Side-chain preferences of a minibinder against alpha-ribazole-5'-phosphate phosphatase

The site on alpha-ribazole-5'-phosphate phosphatase from Marinobacterium posed a problem of mixed chemistry. Aromatic and sulfur-containing side chains lay among arginines, histidines and glutamates, so a binder had to cover greasy surface without stranding polar groups away from water. All structures and changes in binding described here came from computational prediction, and none from experiment.

The target sequence was: MSLTLELLRHGETIRGRCYLGRTDAPLNERGWQQMHEGLSQRSADQYDAIISSPRSRCLDFARAWADDDRLSIEPRIAEYDFGEWDGMTGEELYERYPQALSRFWSDPWRYPPPGAESMPAFFTRLESCLDDLKRMYTGRVLLICHGGVICVMRSLIERLPREQLFECMPKHGSLHLFEDIDQ

The starting minibinder, 94 residues long, was: SADDLSPEERERMRRRFERALERLLELGRERGIDIEEFDEDDPDALPEVGQFIKKNGELFVEMVANLPAMSPESRKVFRKIFAAMAYLFLFFFQ

Modelled complex:
């Protein structure tokens, strides 16, 4: 009696190379294709629940692919909130805030972007979601979500040290499987 | 402003930049990572280099802190370092 989670990272968006938290960028044509390819060996009826981030880059696909009666929206699996850096490129941030950017890159736990959620807050909301999923489901659940979310969920499930967070590099449209998740 | 550095301040910053850069390059060579020569336009090369720089992130922060005094000779290699770090965090948080 154990939960199986499958996490799909959204595909490429029309915005390309910027930090996307709250900015609601839709999928581009390749992004749609990447997500269909990621689920090419799956069908919606295999899942007890299909759960999407509220961002259009996740939810637009989820609505097209999933049966409405199994689909729900989960705000806690939205991407990291970049605060004032939301929608900015790395190049724009380097030109305007090179010290703050380098500090964030070296240690995002100590140096979050201005107005951003803290890394502990990001972890806490994802852990809360994971705990609820363990209590609610004993079957297979699909989460349609983001790169940062997948890396934190892996860290929580596999009990990884925070230093290994960036070793998880999910590609756009990739599907990540976690079996036998204990309560 | 900080942009009007004395010659002594500029030389001190330049030495700190170069010391941090040389240390990062040395650590890379010990791990078989050639920071000076990898192709920063090849996305398959960027994650390994980016993760290595992240593990040595204090050296990167030191270089950026002294960036106004960076020598012209260091610009090419620093662009490679920046590209790997930018890719790591853009890829991770998109």
């Amino acid at each position: 009696m154990s939960l199986t989670l499958e996490l799909l990272r959204h595909g490429e968006t029309i915005r390309g190379r910027c930090y996307l938290g709250r900015t609601d960028a839709p999928l581009n044509e390749r992004g749609w294709q990447q997500m269909h390819e990621g689920l090419s060996q799956r069908s919606a009826d295999q899942y007890d629940a299909i759960i999407s981030s509220p961002r259009s880059r996740c939810l637009d696909f989820a609505r097209a692919w999933a049966d409405d009666d199994r689909l729900s929206i989960e705000p806690r699996i939205a991407e990291y909130d970049f605060g004032e850096w939301d929608g900015m490129t790395g190049e724009e941030l380097y030109e305007r805030y090179p010290q703050a950017l380098s500090r964030f890159w070296s240690d995002p736990w100590r140096y979050p972007p201005p107005g951003a959620e803290s890394m502990p807050a990001f972890f806490t909301r994802l852990e809360s979601c994971l705990d609820d999923l363990k209590r609610m489901y004993t079957g297979r659940v699909l989460l349609i979500c983001h790169g940062g979310v997948i890396c934190v969920m892996r860290s929580l499930i596999e009990r990884l040290p925070r230093e290994q967070l960036f070793e998880c590099m999910p590609k756009h449209g990739s599907l990540h499987l976690f079996e036998d998740i204990d309560q | 402003s900080a942009d009007d550095l004395s010659p002594e301040e500029r030389e001190r910053m330049r030495r700190r930049f170069e010391r941090a850069l040389e240390r990062l390059l040395e650590l890379g060579r010990e791990r078989g990572i050639d920071i000076e020569e990898f192709d920063e336009d090849d996305p398959d090369a960027l994650p390994e280099v980016g993760q290595f720089i992240k593990k040595n992130g204090e050296l990167f922060v030191e270089m950026v802190a002294n960036l106004p005094a960076m020598s012209p000779e260091s610009r090419k290699v620093f662009r490679k370092i920046f590209a790997a770090m930018a890719y790591l965090f853009l890829f991770f948080f998109q």

The binder met the target through its second, third and fourth helices and a short C-terminal tail. Each trial was made from, and compared with, the best design up to that point, called the template.

Trial 1 put aspartate in place of Phe82, in the binder's fourth helix, and computed binding went down. The phenylalanine had rested against the target's Tyr94 and Trp105. The variant could not be placed reliably, so its contacts were unknown, but a small, charged side chain was probably a poor partner for those aromatic rings.

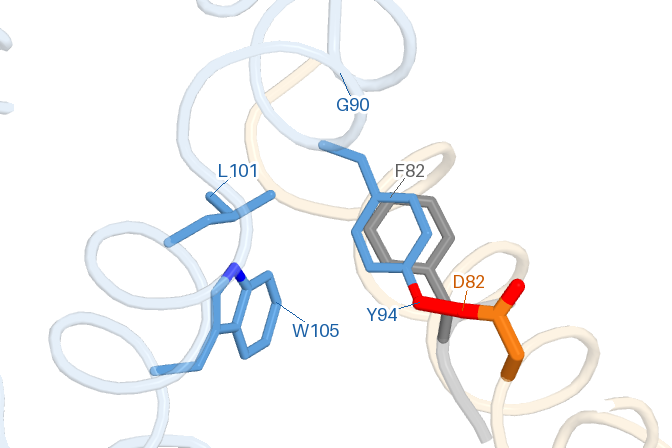
Aspartate in place of binder Phe82 near target Tyr94 and Trp105, with the old side chain gray, the new one orange and the target's residues blue. The close-ups each come from a single predicted structure, whose polar contacts are dashed; the discussion ignores those that don't recur across predictions.

Trial 2 combined alanine in place of Lys54 with glutamate in place of Met85, and came out far behind in the prediction. From the second helix, the lysine had touched target Trp105, Ser106 and Phe166 and hydrogen-bonded to the Ser106 backbone. The methionine, in the fourth helix, had also covered Trp105. No dependable binding arrangement emerged. Reduced packing around Trp105 was a plausible cause, though neither mutation was tested alone.

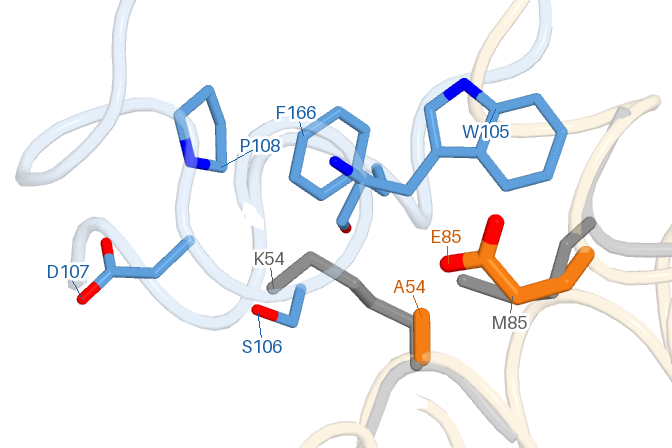
Alanine in place of binder Lys54 and glutamate in place of Met85, laid onto the template's pose near target Trp105, Ser106 and Phe166.

With histidine in place of Phe82, trial 3 left computed binding about the same, and the template stayed. Histidine preserved the packing against target Tyr94 and Trp105. Elsewhere, binder Lys54 gained a hydrogen bond to the Trp105 backbone, while binder Gln51 lost contact with target Glu167. Set beside the aspartate result, this suggested that a flat ring suited the position even when fairly polar.

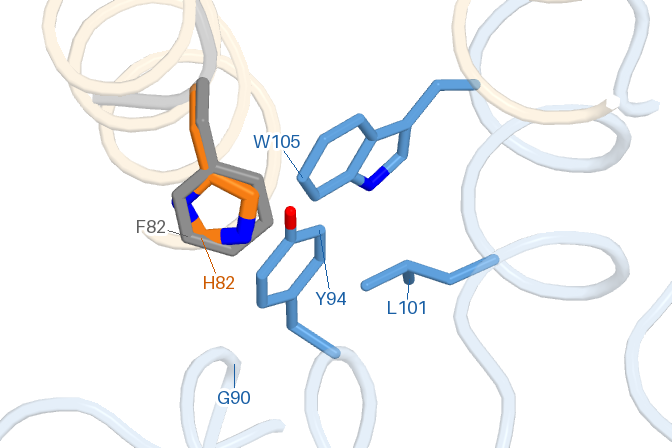
Histidine in place of binder Phe82, beside target Tyr94, Leu101 and Trp105.

Trial 4 put glutamate in place of Leu90, in the fourth helix, and computed binding went up sharply. Leucine had lain against target Arg17, Cys18 and Tyr19. Glutamate still touched Arg17 and Tyr19, and added a salt bridge to Arg17 and a hydrogen bond to the backbone of target Gly90. Binder Phe93 also gained a backbone hydrogen bond with target Leu20. The carboxylate probably answered a positive charge that leucine could only cover. This variant became the template.

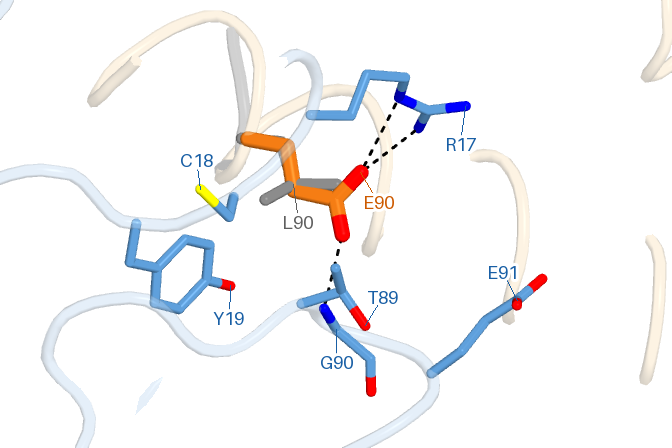
Glutamate in place of binder Leu90, with target Arg17, Tyr19 and Gly90.

Glutamine in place of Lys54, in trial 5, was predicted to bind far better. In the template, lysine touched target Phe166 and hydrogen-bonded to the Ser106 backbone. Glutamine did both and also bonded to the backbone of target Trp105. A neutral amide, able to donate and accept hydrogen bonds, may have suited this stretch of backbone better than a charged amine. Packing also appeared elsewhere, including binder Tyr87 against target Arg17. The mutation was carried forward with Glu90.

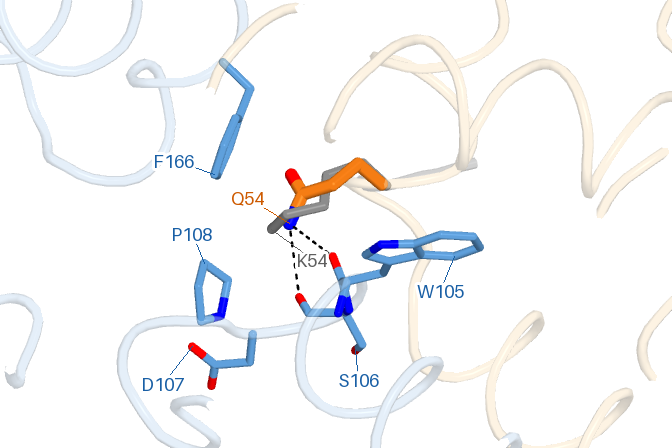
Glutamine in place of binder Lys54, with target Trp105, Ser106 and Phe166.

Trial 6 changed the tail, with proline in place of Phe93 and serine in place of Gln94, and came out behind in the prediction. The phenylalanine had sat among the target's Tyr80, Phe82 and Phe166, whereas proline touched Tyr19 and bonded through its backbone to Arg9. Serine retained links to target Cys18, Leu20 and His172 but lacked glutamine's hydrogen bonds with Gly16, Glu79 and Gly147. Either the lost aromatic packing or the thinner polar network could have been responsible.

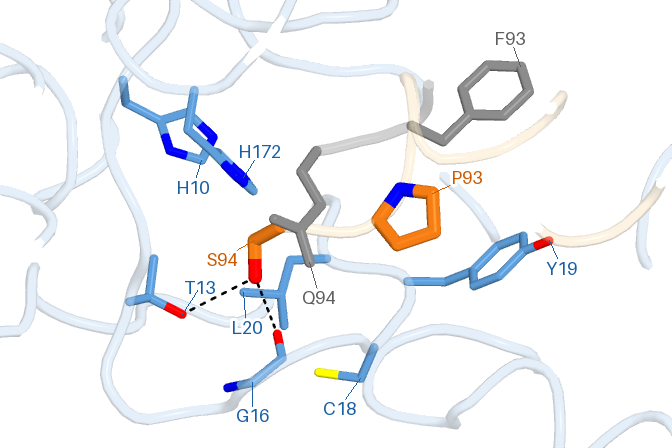
Proline in place of binder Phe93 and serine in place of Gln94, near target Cys18, Tyr19, Leu20 and His172.

Computed binding went down in trial 7, which put tryptophan in place of Phe89. This fourth-helix phenylalanine had nestled among target Tyr19, Phe104, Trp105 and Phe166. Tryptophan kept those partners, reached Pro108 and hydrogen-bonded to the Trp105 backbone, yet binder Phe91, Phe93 and Gln94 each lost some packing. The larger ring may have gained its contacts by displacing the end of the binder.

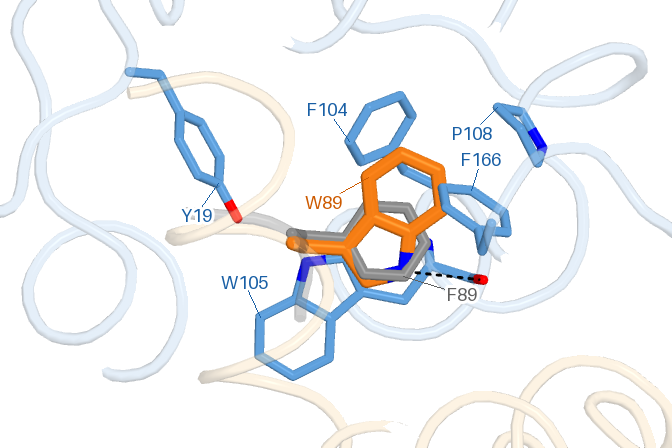
Tryptophan in place of binder Phe89, among target Tyr19, Phe104, Trp105, Pro108 and Phe166.

Trial 8 put leucine in place of Phe89, and the variant was predicted to bind far worse. Leucine still met target Tyr19, Trp105 and Phe166 but no longer reached Phe104. Together with the tryptophan result, this pointed to an aromatic pocket closely matched to the size and flat shape of phenylalanine.

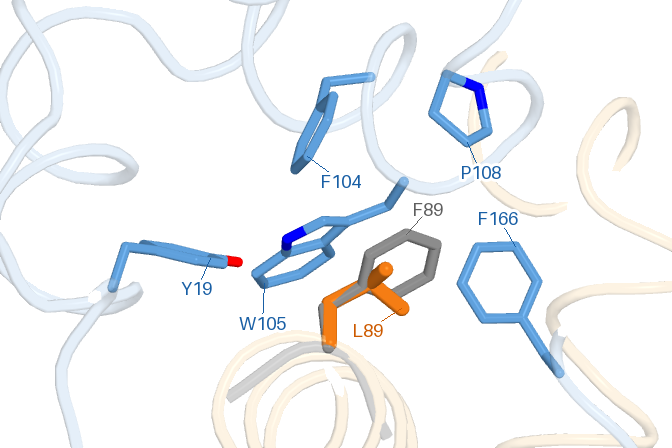
Leucine in place of binder Phe89, among target Tyr19, Phe104, Trp105 and Phe166.

Tryptophan in place of Phe92, at the end of the fourth helix, came out about level in the prediction for trial 9. Both rings lay against target Gly148, Cys151, Leu165 and Phe166. Tryptophan gave up contact with Met169 and the backbone hydrogen bond to Gly148, while forming bonds with target Arg9 and the Cys168 backbone. These exchanges, with others elsewhere, apparently balanced, and the template kept phenylalanine.

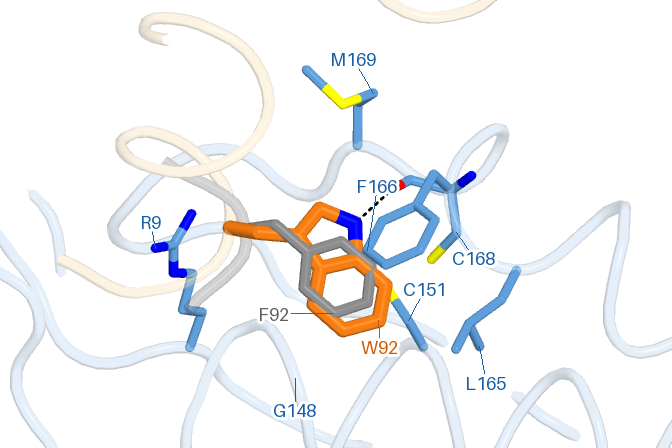
Tryptophan in place of binder Phe92, with target Arg9, Cys151, Leu165, Phe166 and Cys168.

In trial 10, arginine in place of Gln54 was predicted to bind worse. Arginine held on to target Phe166 and the Ser106 backbone but lost the hydrogen bond to Trp105, resembling the lysine that glutamine had replaced. Binder Lys55 also lost its packing against target Glu167, as did binder Phe92 against target Met169. The result supported the inference that a neutral amide fitted here better than a long, positive side chain.

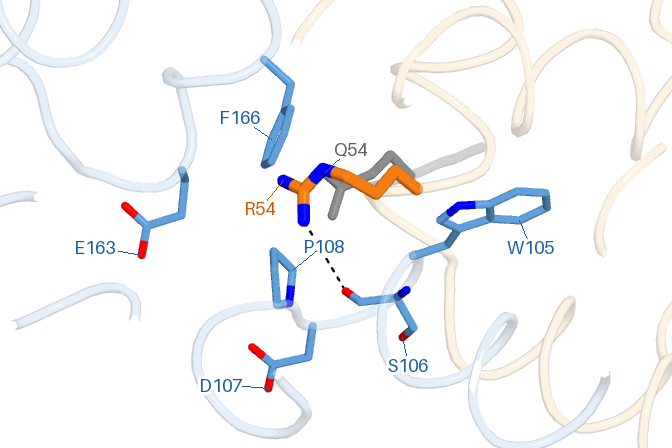
Arginine in place of binder Gln54, near target Trp105, Ser106 and Phe166.

Trial 11 paired tryptophan in place of Gln54 with glycine in place of Phe89, and computed binding went down steeply. Tryptophan touched target Trp105, Glu163 and Phe166 and kept the hydrogen bond to the Trp105 backbone, but lost that to Ser106. Glycine only grazed target Tyr19 and Trp105, and binder Phe60, Val64 and Leu67 lost contacts too. Emptying the aromatic pocket was a likely cause, given trial 8, but the tryptophan's share could not be separated.

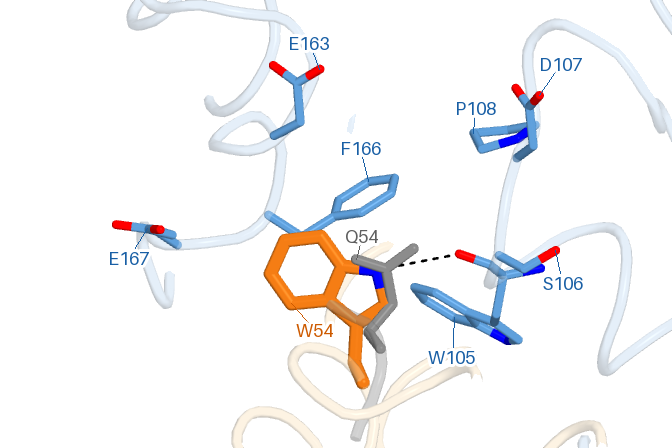
Tryptophan in place of binder Gln54, near target Trp105, Ser106, Glu163 and Phe166.

Serine in place of Phe91 made little difference to computed binding in trial 12 and was not retained. The ring, on the fourth helix, had spread over target Met169, Pro170, Lys171 and His172. Serine lost all that packing and kept only the hydrogen bond from its backbone to target Arg9. Despite its broad contact, the ring seemed to contribute little.

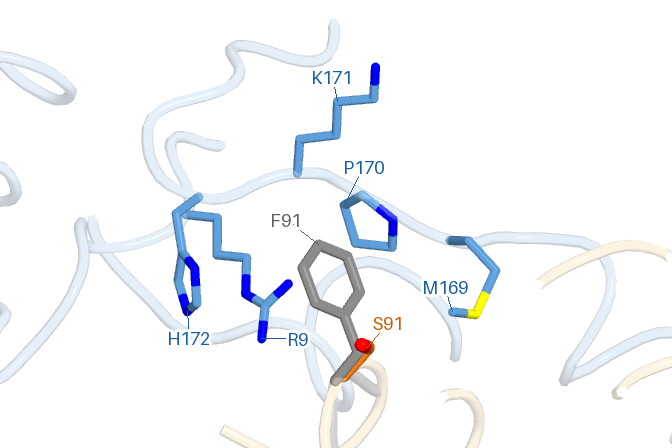
Serine in place of binder Phe91, with target Arg9, Met169, Pro170, Lys171 and His172.

Trial 13, with aspartate in place of Glu58 and threonine in place of Phe91, was predicted to bind about as well as the template, which stayed unchanged. Either acid at position 58, in the third helix, scarcely reached target Ser106. Threonine kept the backbone bond to target Arg9 and leaned on Arg17 instead of the ring's former partners. This again suggested that position 91 did not need an aromatic side chain.

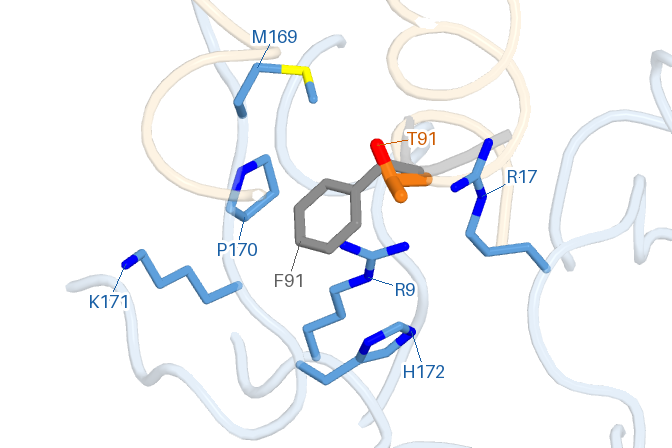
Threonine in place of binder Phe91, with target Arg9, Arg17, Met169 and His172.

Leucine in place of Phe93 and arginine in place of Gln94 left trial 14 far behind in the prediction. Leucine kept contact with the target's Phe82 but exchanged Tyr80 and Phe166 for Tyr19 and Phe104. Arginine lost much of glutamine's hydrogen bonding and brought its positive charge close to target Arg17. Repulsion was a reasonable explanation, although removal of the neighboring ring may have mattered as well.

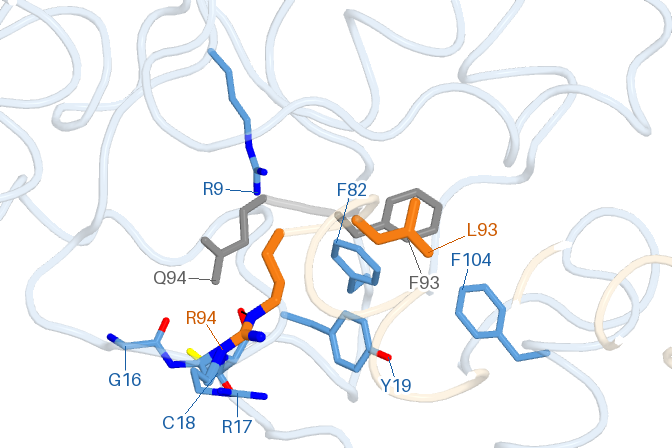
Leucine in place of binder Phe93 and arginine in place of Gln94, near target Arg17, Tyr19, Phe82 and Phe104.

Trial 15 combined valine in place of Pro47 with alanine in place of Leu67, and came out ahead in the prediction. Valine, in the second helix, touched target Met169 just as proline had. Alanine, in a loop, largely withdrew from target Tyr94, which binder Val64 now contacted. These contacts did not clearly explain the gain, and neither mutation could be credited alone. Both entered the template.

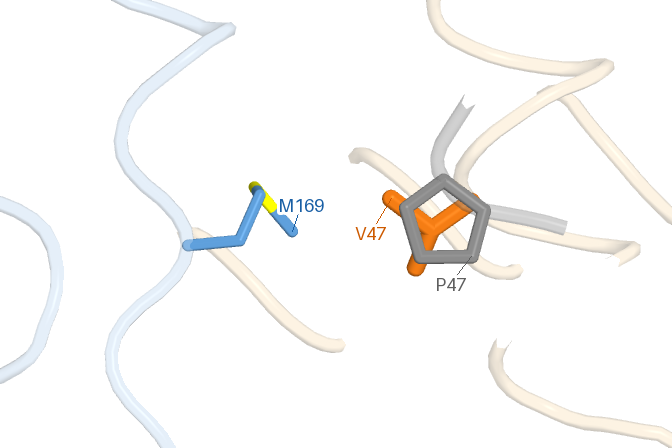
Valine in place of binder Pro47, beside target Met169.

With leucine in place of Phe92, computed binding held roughly steady in trial 16, and the template was kept. Leucine retained contact with target Gly148, Cys151, Phe166 and Met169, along with the backbone bond to Gly148. It traded Leu165 for Gly147 and added a bond from its backbone to target Arg9. Since tryptophan had also been tolerated, this pocket appeared to accept hydrophobic side chains of quite different shapes.

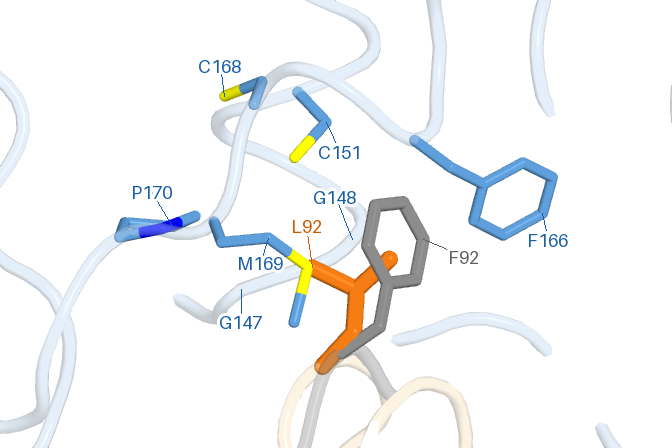
Leucine in place of binder Phe92, with target Gly147, Gly148, Cys151, Phe166 and Met169.

Trial 17 put histidine in place of Gln94, with no appreciable change in predicted binding. Histidine kept hydrogen bonds with target His10 and Gly16 and lost those with Arg9, Cys18, Glu79, Gly147 and His172. A new bond to target Thr13 and packing against Arg15 and His172 may have compensated. Glutamine remained in the template.

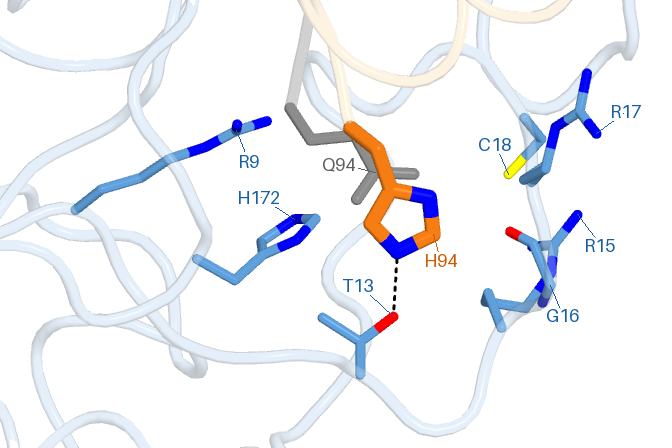
Histidine in place of binder Gln94, near target Thr13, Arg15, Gly16 and His172.

The best design overall came from trial 15 and was predicted to bind far better than the start, with a confidently modelled interface. It carried valine in place of Pro47, glutamine in place of Lys54, alanine in place of Leu67 and glutamate in place of Leu90.

Its sequence was: SADDLSPEERERMRRRFERALERLLELGRERGIDIEEFDEDDPDALVEVGQFIQKNGELFVEMVANAPAMSPESRKVFRKIFAAMAYLFEFFFQ

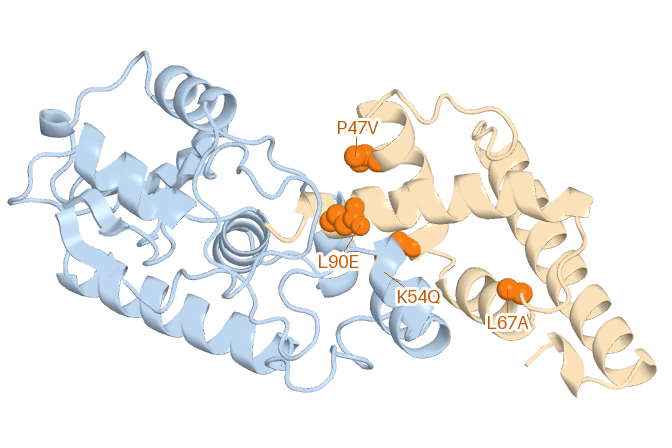
The whole final complex, with the target pale blue, the binder pale orange and the side chains that differ from the start as orange spheres.

The predictions favored a binder with a closely fitted aromatic center and well-matched polar groups around it. Position 89 called for phenylalanine among target Tyr19, Phe104, Trp105 and Phe166. The large computed gains came from glutamate at binder position 90, facing target Arg17, and glutamine at position 54, facing the backbone of target Trp105 and Ser106. Binder position 82 was suited by a ring, either phenylalanine or histidine. The tail did best with Phe93 followed by glutamine or histidine, although Phe93 was never changed alone, and binder Val47 and Ala67 were supported only as a pair. There was more freedom at position 92, which accepted leucine, phenylalanine or tryptophan, and at position 91, which tolerated small polar residues.

The predictions argued against enlarging or shrinking binder Phe89, against aspartate at position 82 and against a long, positive side chain at position 54. Paired mutations gave less certain warnings against glutamate at position 85 beside target Trp105, arginine at position 94 beside target Arg17, and removal of the tail's aromatic ring at position 93.